# Side-chain changes in a minibinder against a Flavonifractor toxin subunit

The target was the toxin subunit of a Flavonifractor toxin-antitoxin system.

Target sequence: MTIIKINPLETGQHPIQSQSGRRACWLEGYIEVPAHLHDAVWATYGWCDLKIEEGKLVGITPTERPPGPEPEPEPSPLDRLEALEEALAQTDETAIALFESQAEQASINAQQDDALLDIYDMLGG

Starting binder sequence: SMALRDYRDAHDRLALEAEDMEFNPLLHKADVAVDAFDETQDEKHLDRIAGLIRQMARRVRRASPEVQRLFREFRAAFLRLRAAFRRANS

Backbone model:
């Protein structure tokens, strides 16, 4: 389910989010985006005007986006090292959580191999 | 399954707090992929989520401590979901 904030931020941008485990909009100040408008709404990145009739979103009109911030630079060597250190710390937390949640009967060697491959995938992109 | 439910709950907690239009589209793509995974049981959709999580991780570094904590919980729920799937299909 996709929901959009009815009142935009001060910038004019409407926050948009997905709700994975909910079937109806329950968040105050948000309105459900019908399925046929999903792609159109997400493509605006929240830079749009909403057309609401009888409490339902019936349409959107894209507005002009302000100039974006400068692109984020590529990660520096220090940033890559920091990301690596964080990924290694998260691997320890993940291994503990998997062990605790999956019972001690699971093959530890197979899980270690999978976790190592996942780390390399996450680090190497 | 419990792992899928836990994944969806972690997703929703993160989505409520993030409110960042550089981050939210990535989380939405992950939600589309998990629905495709639920329908097809094809691991390629979990591979898609793993790639999106790597992109989210880079953006989350500048988020609040609460969003960073919720992201770690979301990633952990994903890894448990994938591990459970792989175990069931080994």
């Amino acid at each position: 389910m996709t929901i959009i904030k009815i009142n935009p931020l001060e910038t004019g941008q409407h926050p948009i989010q997905s709700q994975s485990g909910r079937r109806a909009c329950w968040l105050e100040g948000y309105i459900e985006v019908p399925a046929h408008l999903h792609d159109a709404v997400w493509a605006t990145y929240g830079w749009c005007d909403l057309k609401i009739e009888e409490g339902k979103l019936v349409g959107i009109t894209p507005t002009e986006r302000p100039p974006g911030p400068e692109p984020e630079p590529e990660p520096s060597p220090l940033d890559r090292l920091e990301a690596l250190e964080e990924a290694l710390a998260q691997t320890d937390e993940t291994a503990i959580a998997l062990f605790e949640s999956q019972a001690e009967q699971a093959s530890i060697n197979a899980q270690q191999d999978d976790a190592l491959l996942d780390i390399y995938d996450m680090l190497g992109g | 399954s419990m792992a899928l439910r836990d994944y969806r709950d972690a997703h929703d907690r993160l989505a409520l707090e993030a409110e960042d239009m550089e981050f939210n589209p990535l989380l939405h793509k992950a939600d589309v992929a998990v629905d495709a995974f639920d329908e097809t049981q094809d691991e390629k959709h979990l591979d898609r989520i793993a790639g999106l999580i790597r992109q989210m991780a880079r953006r989350v570094r500048r988020a609040s401590p609460e969003v960073q904590r919720l992201f770690r919980e979301f990633r952990a729920a994903f890894l448990r979901l994938r591990a459970a799937f792989r175990r069931a299909n080994s």

All structures, and every effect of a change on binding, were computed rather than measured.

## The target's Ser20 loop and adjoining strand

The first variant changed binder arginine 8 to aspartate and glutamate 22 to aspartate. Arg8 had hydrogen-bonded to the backbone and side chain of target Ser20, whereas Glu22 had no stable partner. Taken together, the changes were predicted to disfavor binding. Asp8 still touched Ser20 without those bonds, and binder Asp31 also lost its bond to that serine. Aspartate may have been too short, although its effect was not isolated.

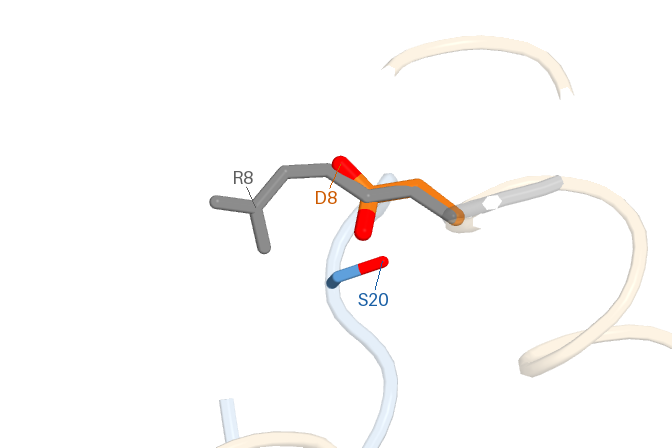
Arginine 8 to aspartate near target Ser20, with the old binder overlaid on the new pose, the old side chain gray, the new one orange and the target blue. Here and below, any dashes link polar atoms that lie close in one sampled model; a bond that most other predictions lack is treated as absent in the text.

Binder aspartate 12, which lay against target Gln19 and hydrogen-bonded to the backbone of Ser20 and Gly21, was changed to tyrosine. The variant was predicted to be less able to bind. Tyr12 contacted target Gln19 and Arg22 but made neither backbone bond, suggesting that a compact polar group suited this loop better than a ring.

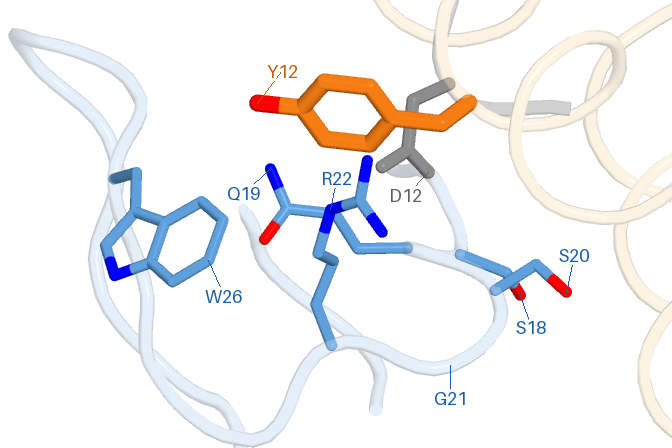
Aspartate 12 to tyrosine, with target Ser18 through Arg22 and Trp26.

In binder helix 4, arginine 72 to lysine was paired with arginine 86 to valine; neither arginine had a lasting target contact. With both in place, the binder appeared to match the parent sequence in modelled binding. The replacements also stayed off the interface, which probably explained the tolerance, and were not retained.

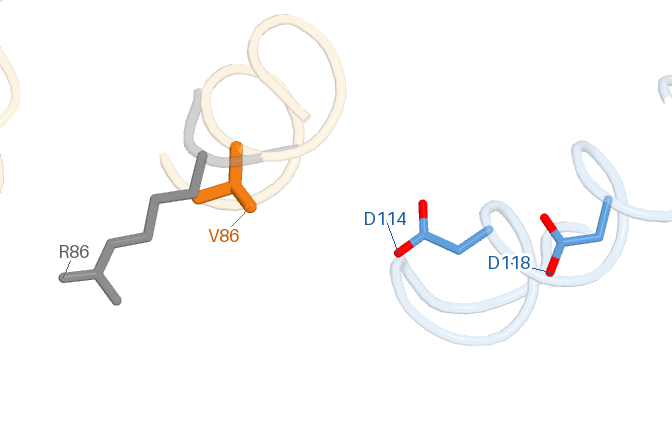
Arginine 86 to valine, with target Asp114 and Asp118.

Binder asparagine 24, which hydrogen-bonded to the backbone of target Ile16 and touched Trp42, was changed to glutamine. Taken on its own, this was predicted to favor binding, and it entered the parent sequence. Gln24 gave up the bond and rested against target Gln17 and Trp42. Its extra methylene may have allowed a better fit as the binder shifted.

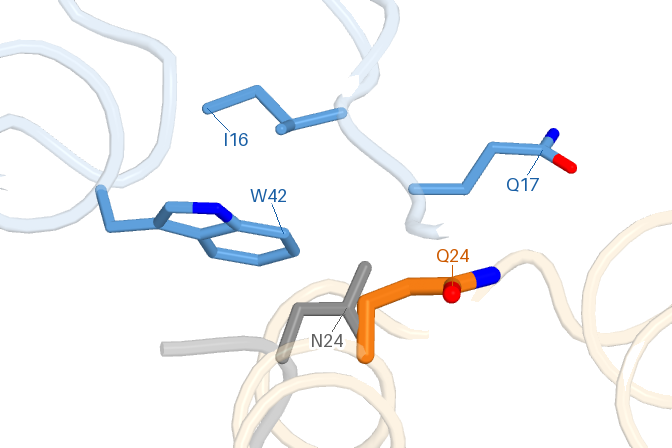
Asparagine 24 to glutamine, with target Ile16, Gln17 and Trp42.

Binder arginine 8, now touching target Gly21 as well as bonding to Ser20, was changed to tyrosine. This was predicted to leave the binder far less able to bind. Tyr8 kept contact with Ser20 but formed no hydrogen bonds to it. As with aspartate, the likely cost was the loss of arginine's long, flexible hydrogen-bond donor.

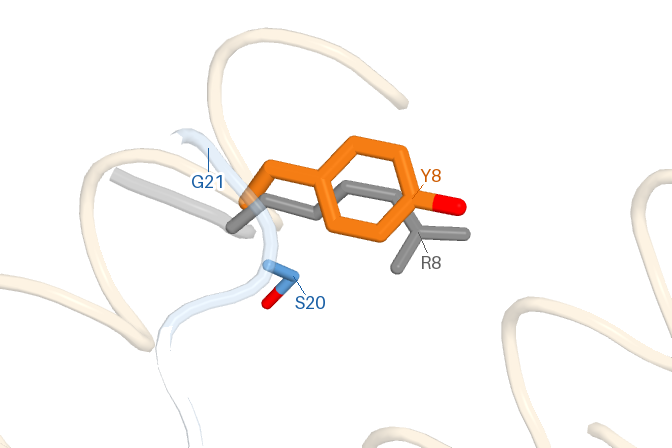
Arginine 8 to tyrosine, with target Ser20 and Gly21.

## Binder helix 1 and the interface periphery

Binder arginine 62 was changed to glycine. It had formed a salt bridge with target Glu72 in the starting design, though it had no persistent contact in the current parent sequence. With glycine in place, the binder was predicted to underperform that parent. Gly62 made no contact either, so the contacts offered no explanation; glycine may have destabilized helix 3.

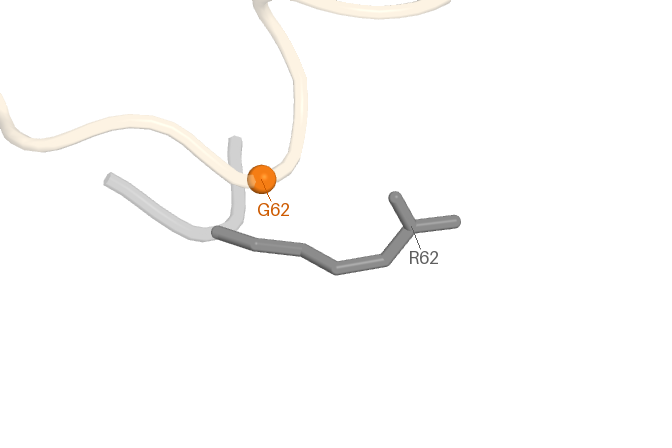
Arginine 62 to glycine, with no target residue near enough to be drawn.

The next variant changed binder aspartate 12 to asparagine and leucine 81 to phenylalanine. Asp12 had bonded to the backbone of target Ser20 and Gly21, while Leu81 lay off the interface. Together, the changes appeared to favor computed binding, and both were carried forward. Asn12 kept the Ser20 bond but not the one to Gly21, and Phe81 made no stable target contact. Removing a charge beside the loop or improving the binder's internal packing could have been responsible.

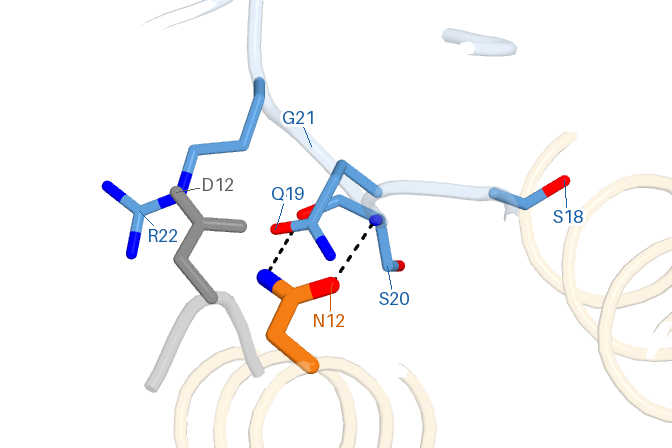
Aspartate 12 to asparagine, with target Ser18 through Arg22.

Binder alanine 15 to leucine was combined with glutamate 22 to leucine; the old residues touched target Gln17 and Tyr45, respectively. The variant was expected to be much less able to bind. Leu15 contacted target Gln17 and Gln19 and gained a backbone hydrogen bond, but Leu22 only grazed Tyr45, and binder Leu16 lost target Leu27. Crowding at position 15 and poorer packing at 22 were both plausible causes.

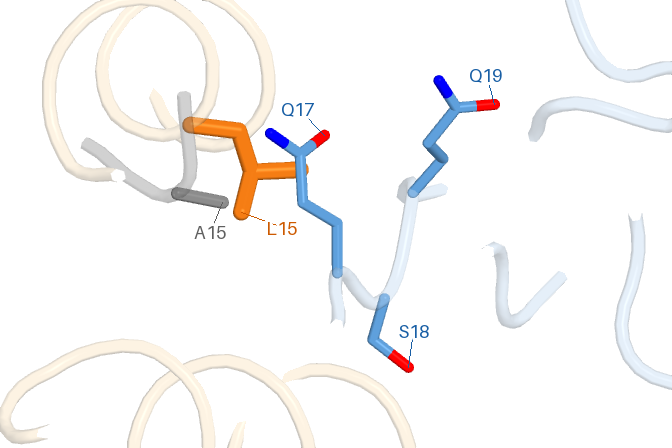
Alanine 15 to leucine, with target Gln17, Ser18 and Gln19.

Binder alanine 15, against target Gln17, was then changed to threonine, and arginine 58, which brushed target Pro75, to lysine. With these in place, predicted binding roughly matched the parent sequence, which was kept. Thr15 preserved the Gln17 contact and Lys58 had no regular partner, suggesting room for a modest enlargement at position 15.

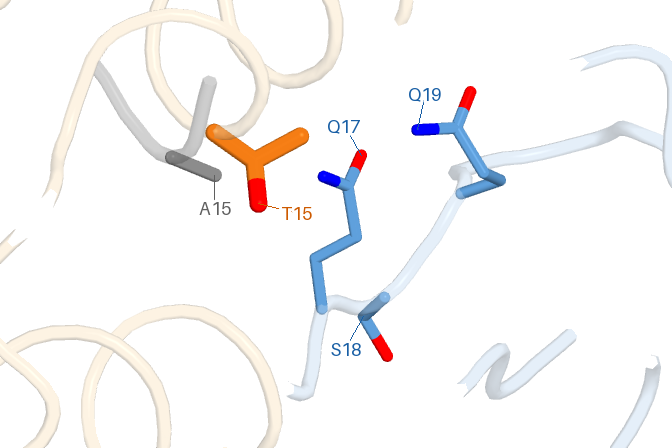
Alanine 15 to threonine, with target Gln17, Ser18 and Gln19.

Binder arginine 61, in marginal contact with target Asp79, was changed to tyrosine. On its own, the change was computed to disfavor binding. Tyr61 found no stable partner, and binder Glu22 lost target Tyr45 as the pose moved. The penalty may therefore have been indirect.

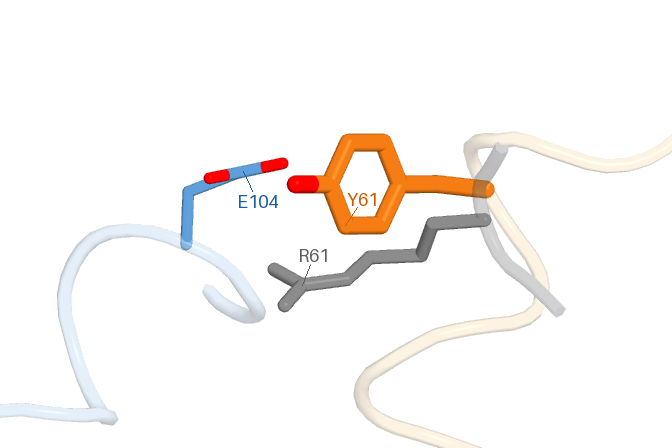
Arginine 61 to tyrosine, with target Glu104 and the old binder overlaid on the new pose.

In binder helix 4, phenylalanine 71 and arginine 82 were each changed to histidine. Only Arg82 had reached the target, skimming Gln90. The variant was predicted to be less able to bind. Neither histidine engaged the target, and binder Ala15, Met21 and Glu22 lost contacts with target Gln17, Pro15 and Tyr45, respectively. Altered packing within the binder may have displaced its binding helices.

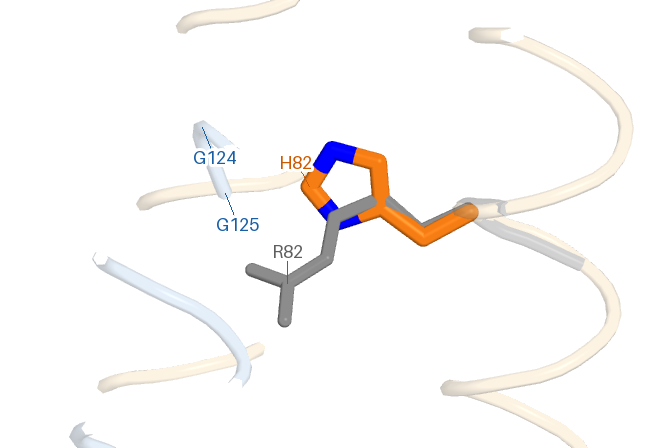
Arginine 82 to histidine, with target Gly124 and Gly125 and the old binder overlaid on the new pose.

Binder asparagine 12, bonded to the backbone of target Ser20, was returned to aspartate, while glutamine 55, off the interface, was changed to glutamate. With both in place, the binder was predicted to underperform the parent sequence. This occurred although Asp12 regained the bond to target Gly21. The result was consistent with a preference for a neutral residue at 12, but Glu55 could also have contributed.

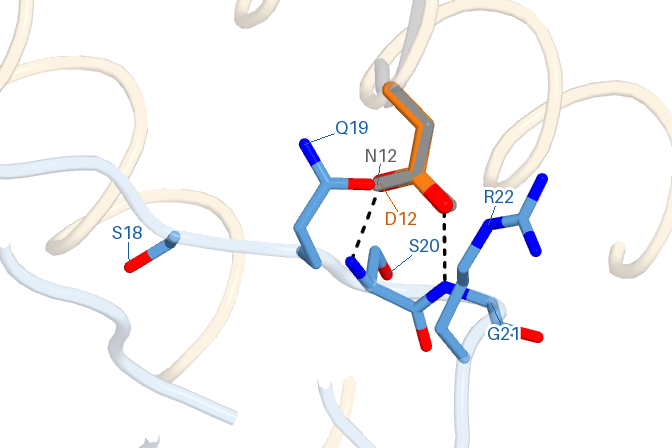
Asparagine 12 to aspartate, with target Ser18 through Arg22 and the old binder overlaid on the new pose.

## The target's Trp42 and Tyr45 patch and neighboring serines

Binder proline 25 to tyrosine was paired with glutamine 68 to arginine. Pro25 had rested on target Trp42 and Tyr45, and Gln68 had no consistent contact. Taken together, the changes were predicted to favor binding, and both joined the parent sequence. Tyr25 met the same aromatic residues, while Arg68 stayed off the interface. A broader ring surface or a more regular helix 2 may have helped, but neither change was tested alone.

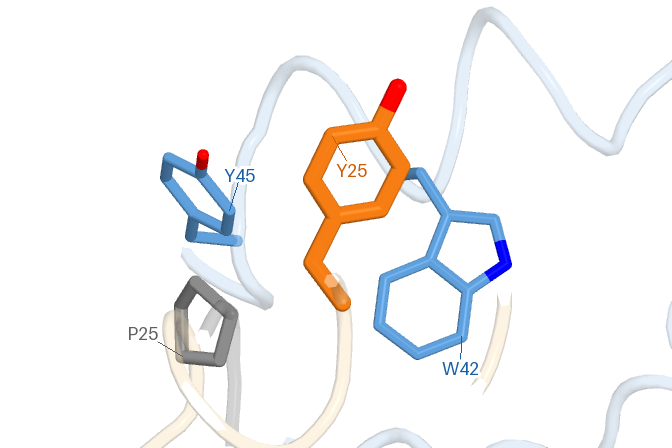
Proline 25 to tyrosine, with target Trp42 and Tyr45.

Binder arginine 8 to tyrosine was next combined with histidine 11 to leucine. Arg8 had hydrogen-bonded to target Ser20, and His11 to the backbone of target Ser18. The variant was expected to be far less able to bind. Tyr8 merely lay against Ser20, Leu11 scarcely reached it, and binder His28 lost target Ser18. The polar network around these serines had apparently come apart.

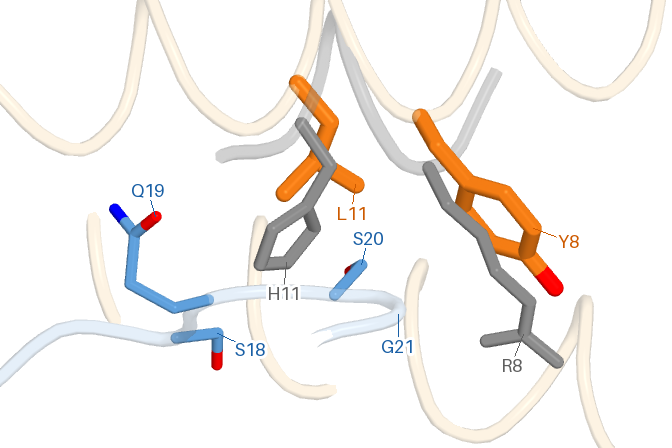
Arginine 8 to tyrosine and histidine 11 to leucine, with target Ser18 through Gly21.

Binder methionine 21 was changed to isoleucine and histidine 28 to leucine. Met21 had contacted target Pro15, Ile16 and Tyr45; His28 had bonded to target Ser18 and touched Trp42. With both changes, predicted binding fell far below that of the parent sequence. Ile21 exchanged Pro15 for Trp42, and Leu28 gained target His38 but could not bond to Ser18. Either reduced reach at 21 or lost polarity at 28 could have been costly.

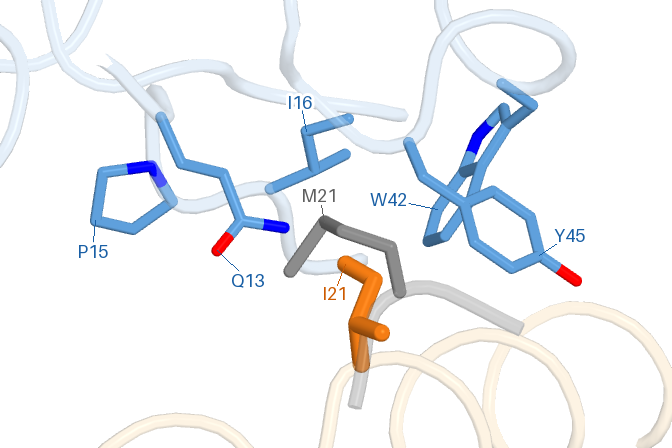
Methionine 21 to isoleucine, with target Gln13, Pro15, Ile16, Trp42 and Tyr45.

From the same starting contacts, binder methionine 21 to valine was tried with histidine 28 to leucine. Together, these were predicted to disfavor binding strongly. Val21 kept target Ile16 and Tyr45 but missed Pro15, and Leu28 touched target His38 and Trp42 but not Ser18. Because both variants contained Leu28, the effect of replacing methionine remained unresolved.

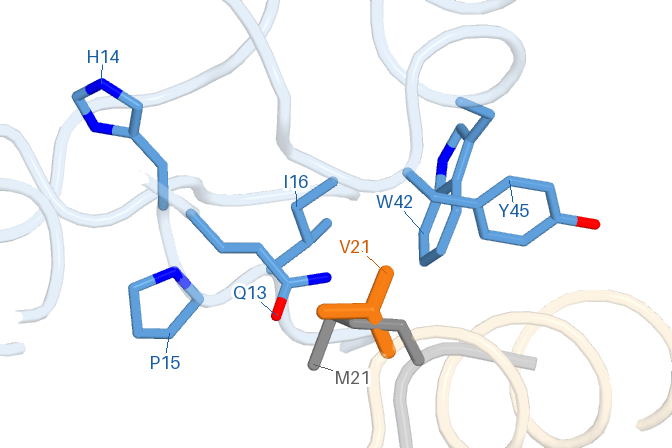
Methionine 21 to valine, with target Gln13 through Ile16, Trp42 and Tyr45.

Binder alanine 15, resting on target Gln17, was changed to serine. This was predicted to leave the binder less able to bind. Ser15 traded that contact for a bond to the backbone of target Ser18, while binder His28 lost its hold on Ser18. The new bond apparently did not compensate for the rearrangement.

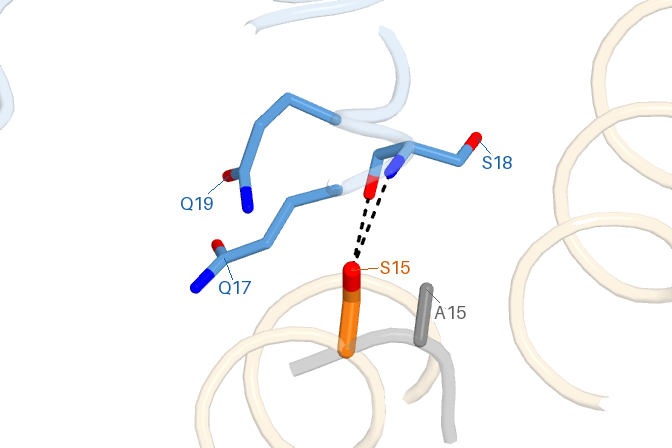
Alanine 15 to serine, with target Gln17, Ser18 and Gln19.

Binder leucine 16, against target Leu27, was changed to phenylalanine, and tyrosine 25, against target Trp42 and Tyr45, to arginine. With both in place, the binder was predicted to underperform the parent sequence by a wide margin. Phe16 added target Trp26 and Arg25 kept both aromatic partners, but binder Ala15 and His28 lost target Gln17 and Ser18, respectively. Bulk at 16 or charge at 25 may have disturbed the fit.

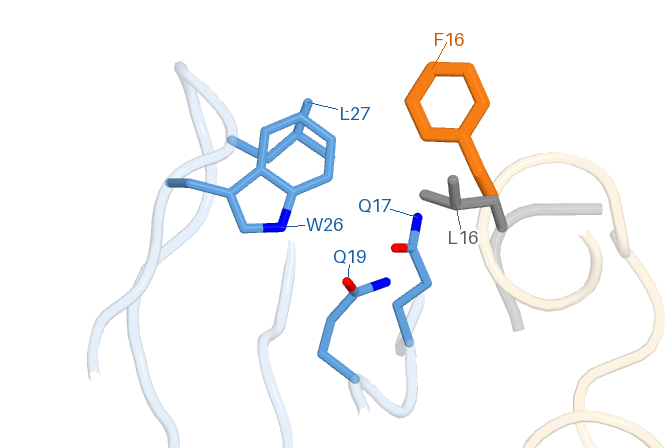
Leucine 16 to phenylalanine, with target Gln17, Gln19, Trp26 and Leu27.

Binder valine 34, only glancing target Ser20, was changed to isoleucine. Taken on its own, the change appeared binding-neutral in the model and was not adopted. Ile34 remained equally peripheral, so its extra carbon probably had little to engage.

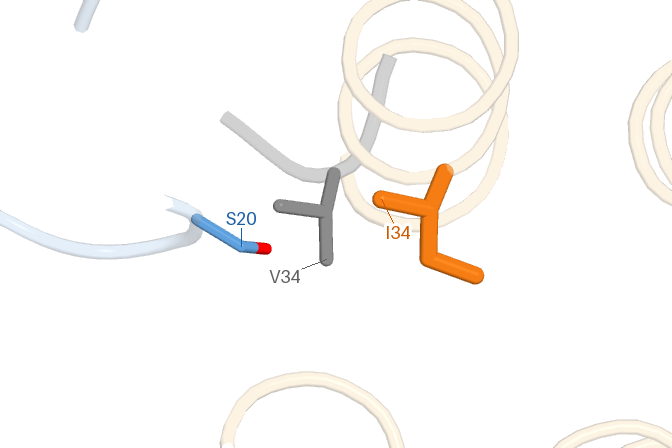
Valine 34 to isoleucine, with target Ser20.

## The interface as a whole

The best design carried aspartate 12 to asparagine, asparagine 24 to glutamine, proline 25 to tyrosine, glutamine 68 to arginine and leucine 81 to phenylalanine. It was predicted to bind far better than the starting design, with a confidently modelled interface.

Final binder sequence: SMALRDYRDAHNRLALEAEDMEFQYLLHKADVAVDAFDETQDEKHLDRIAGLIRQMARRVRRASPEVRRLFREFRAAFLRFRAAFRRANS

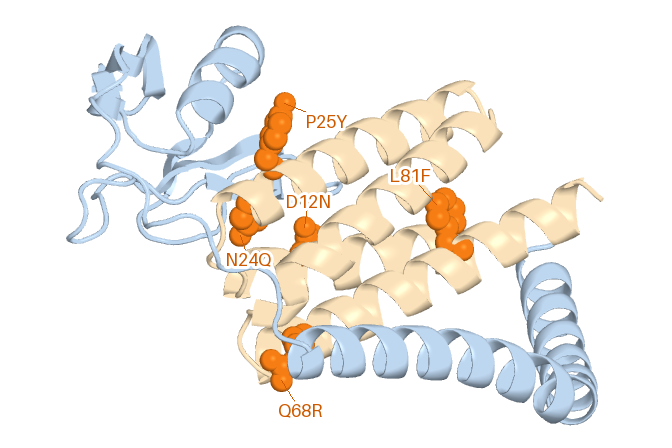
The final complex, with the target pale blue, the binder pale orange and side chains differing from the start as orange spheres.

The predictions favored a binder whose first two helices met target Ser18 through Gly21 with hydrogen-bonding side chains: Arg8, His11, Asn12, His28 and Asp31. Support was most direct for arginine at 8 and a compact polar residue at 12. Alongside these, the favored binder placed Gln24 against target Gln17 and Trp42, a small Ala15 on target Gln17, and an aliphatic Leu16 on target Leu27. Flexible Met21 and aromatic Tyr25, flanked by Glu22, covered the target's Pro15, Ile16, Trp42 and Tyr45 surface, although these binder positions were varied only in paired changes.

The predictions argued against tyrosine at binder positions 8 or 12, serine at 15, and replacing the peripheral Arg61 with tyrosine or Arg62 with glycine. Paired changes that put leucine in place of an interface histidine, or a bulky residue at 15 or 16, also fared poorly. Overall, they favored preserving the network around target Ser18 and Ser20 over gaining new contacts at its expense.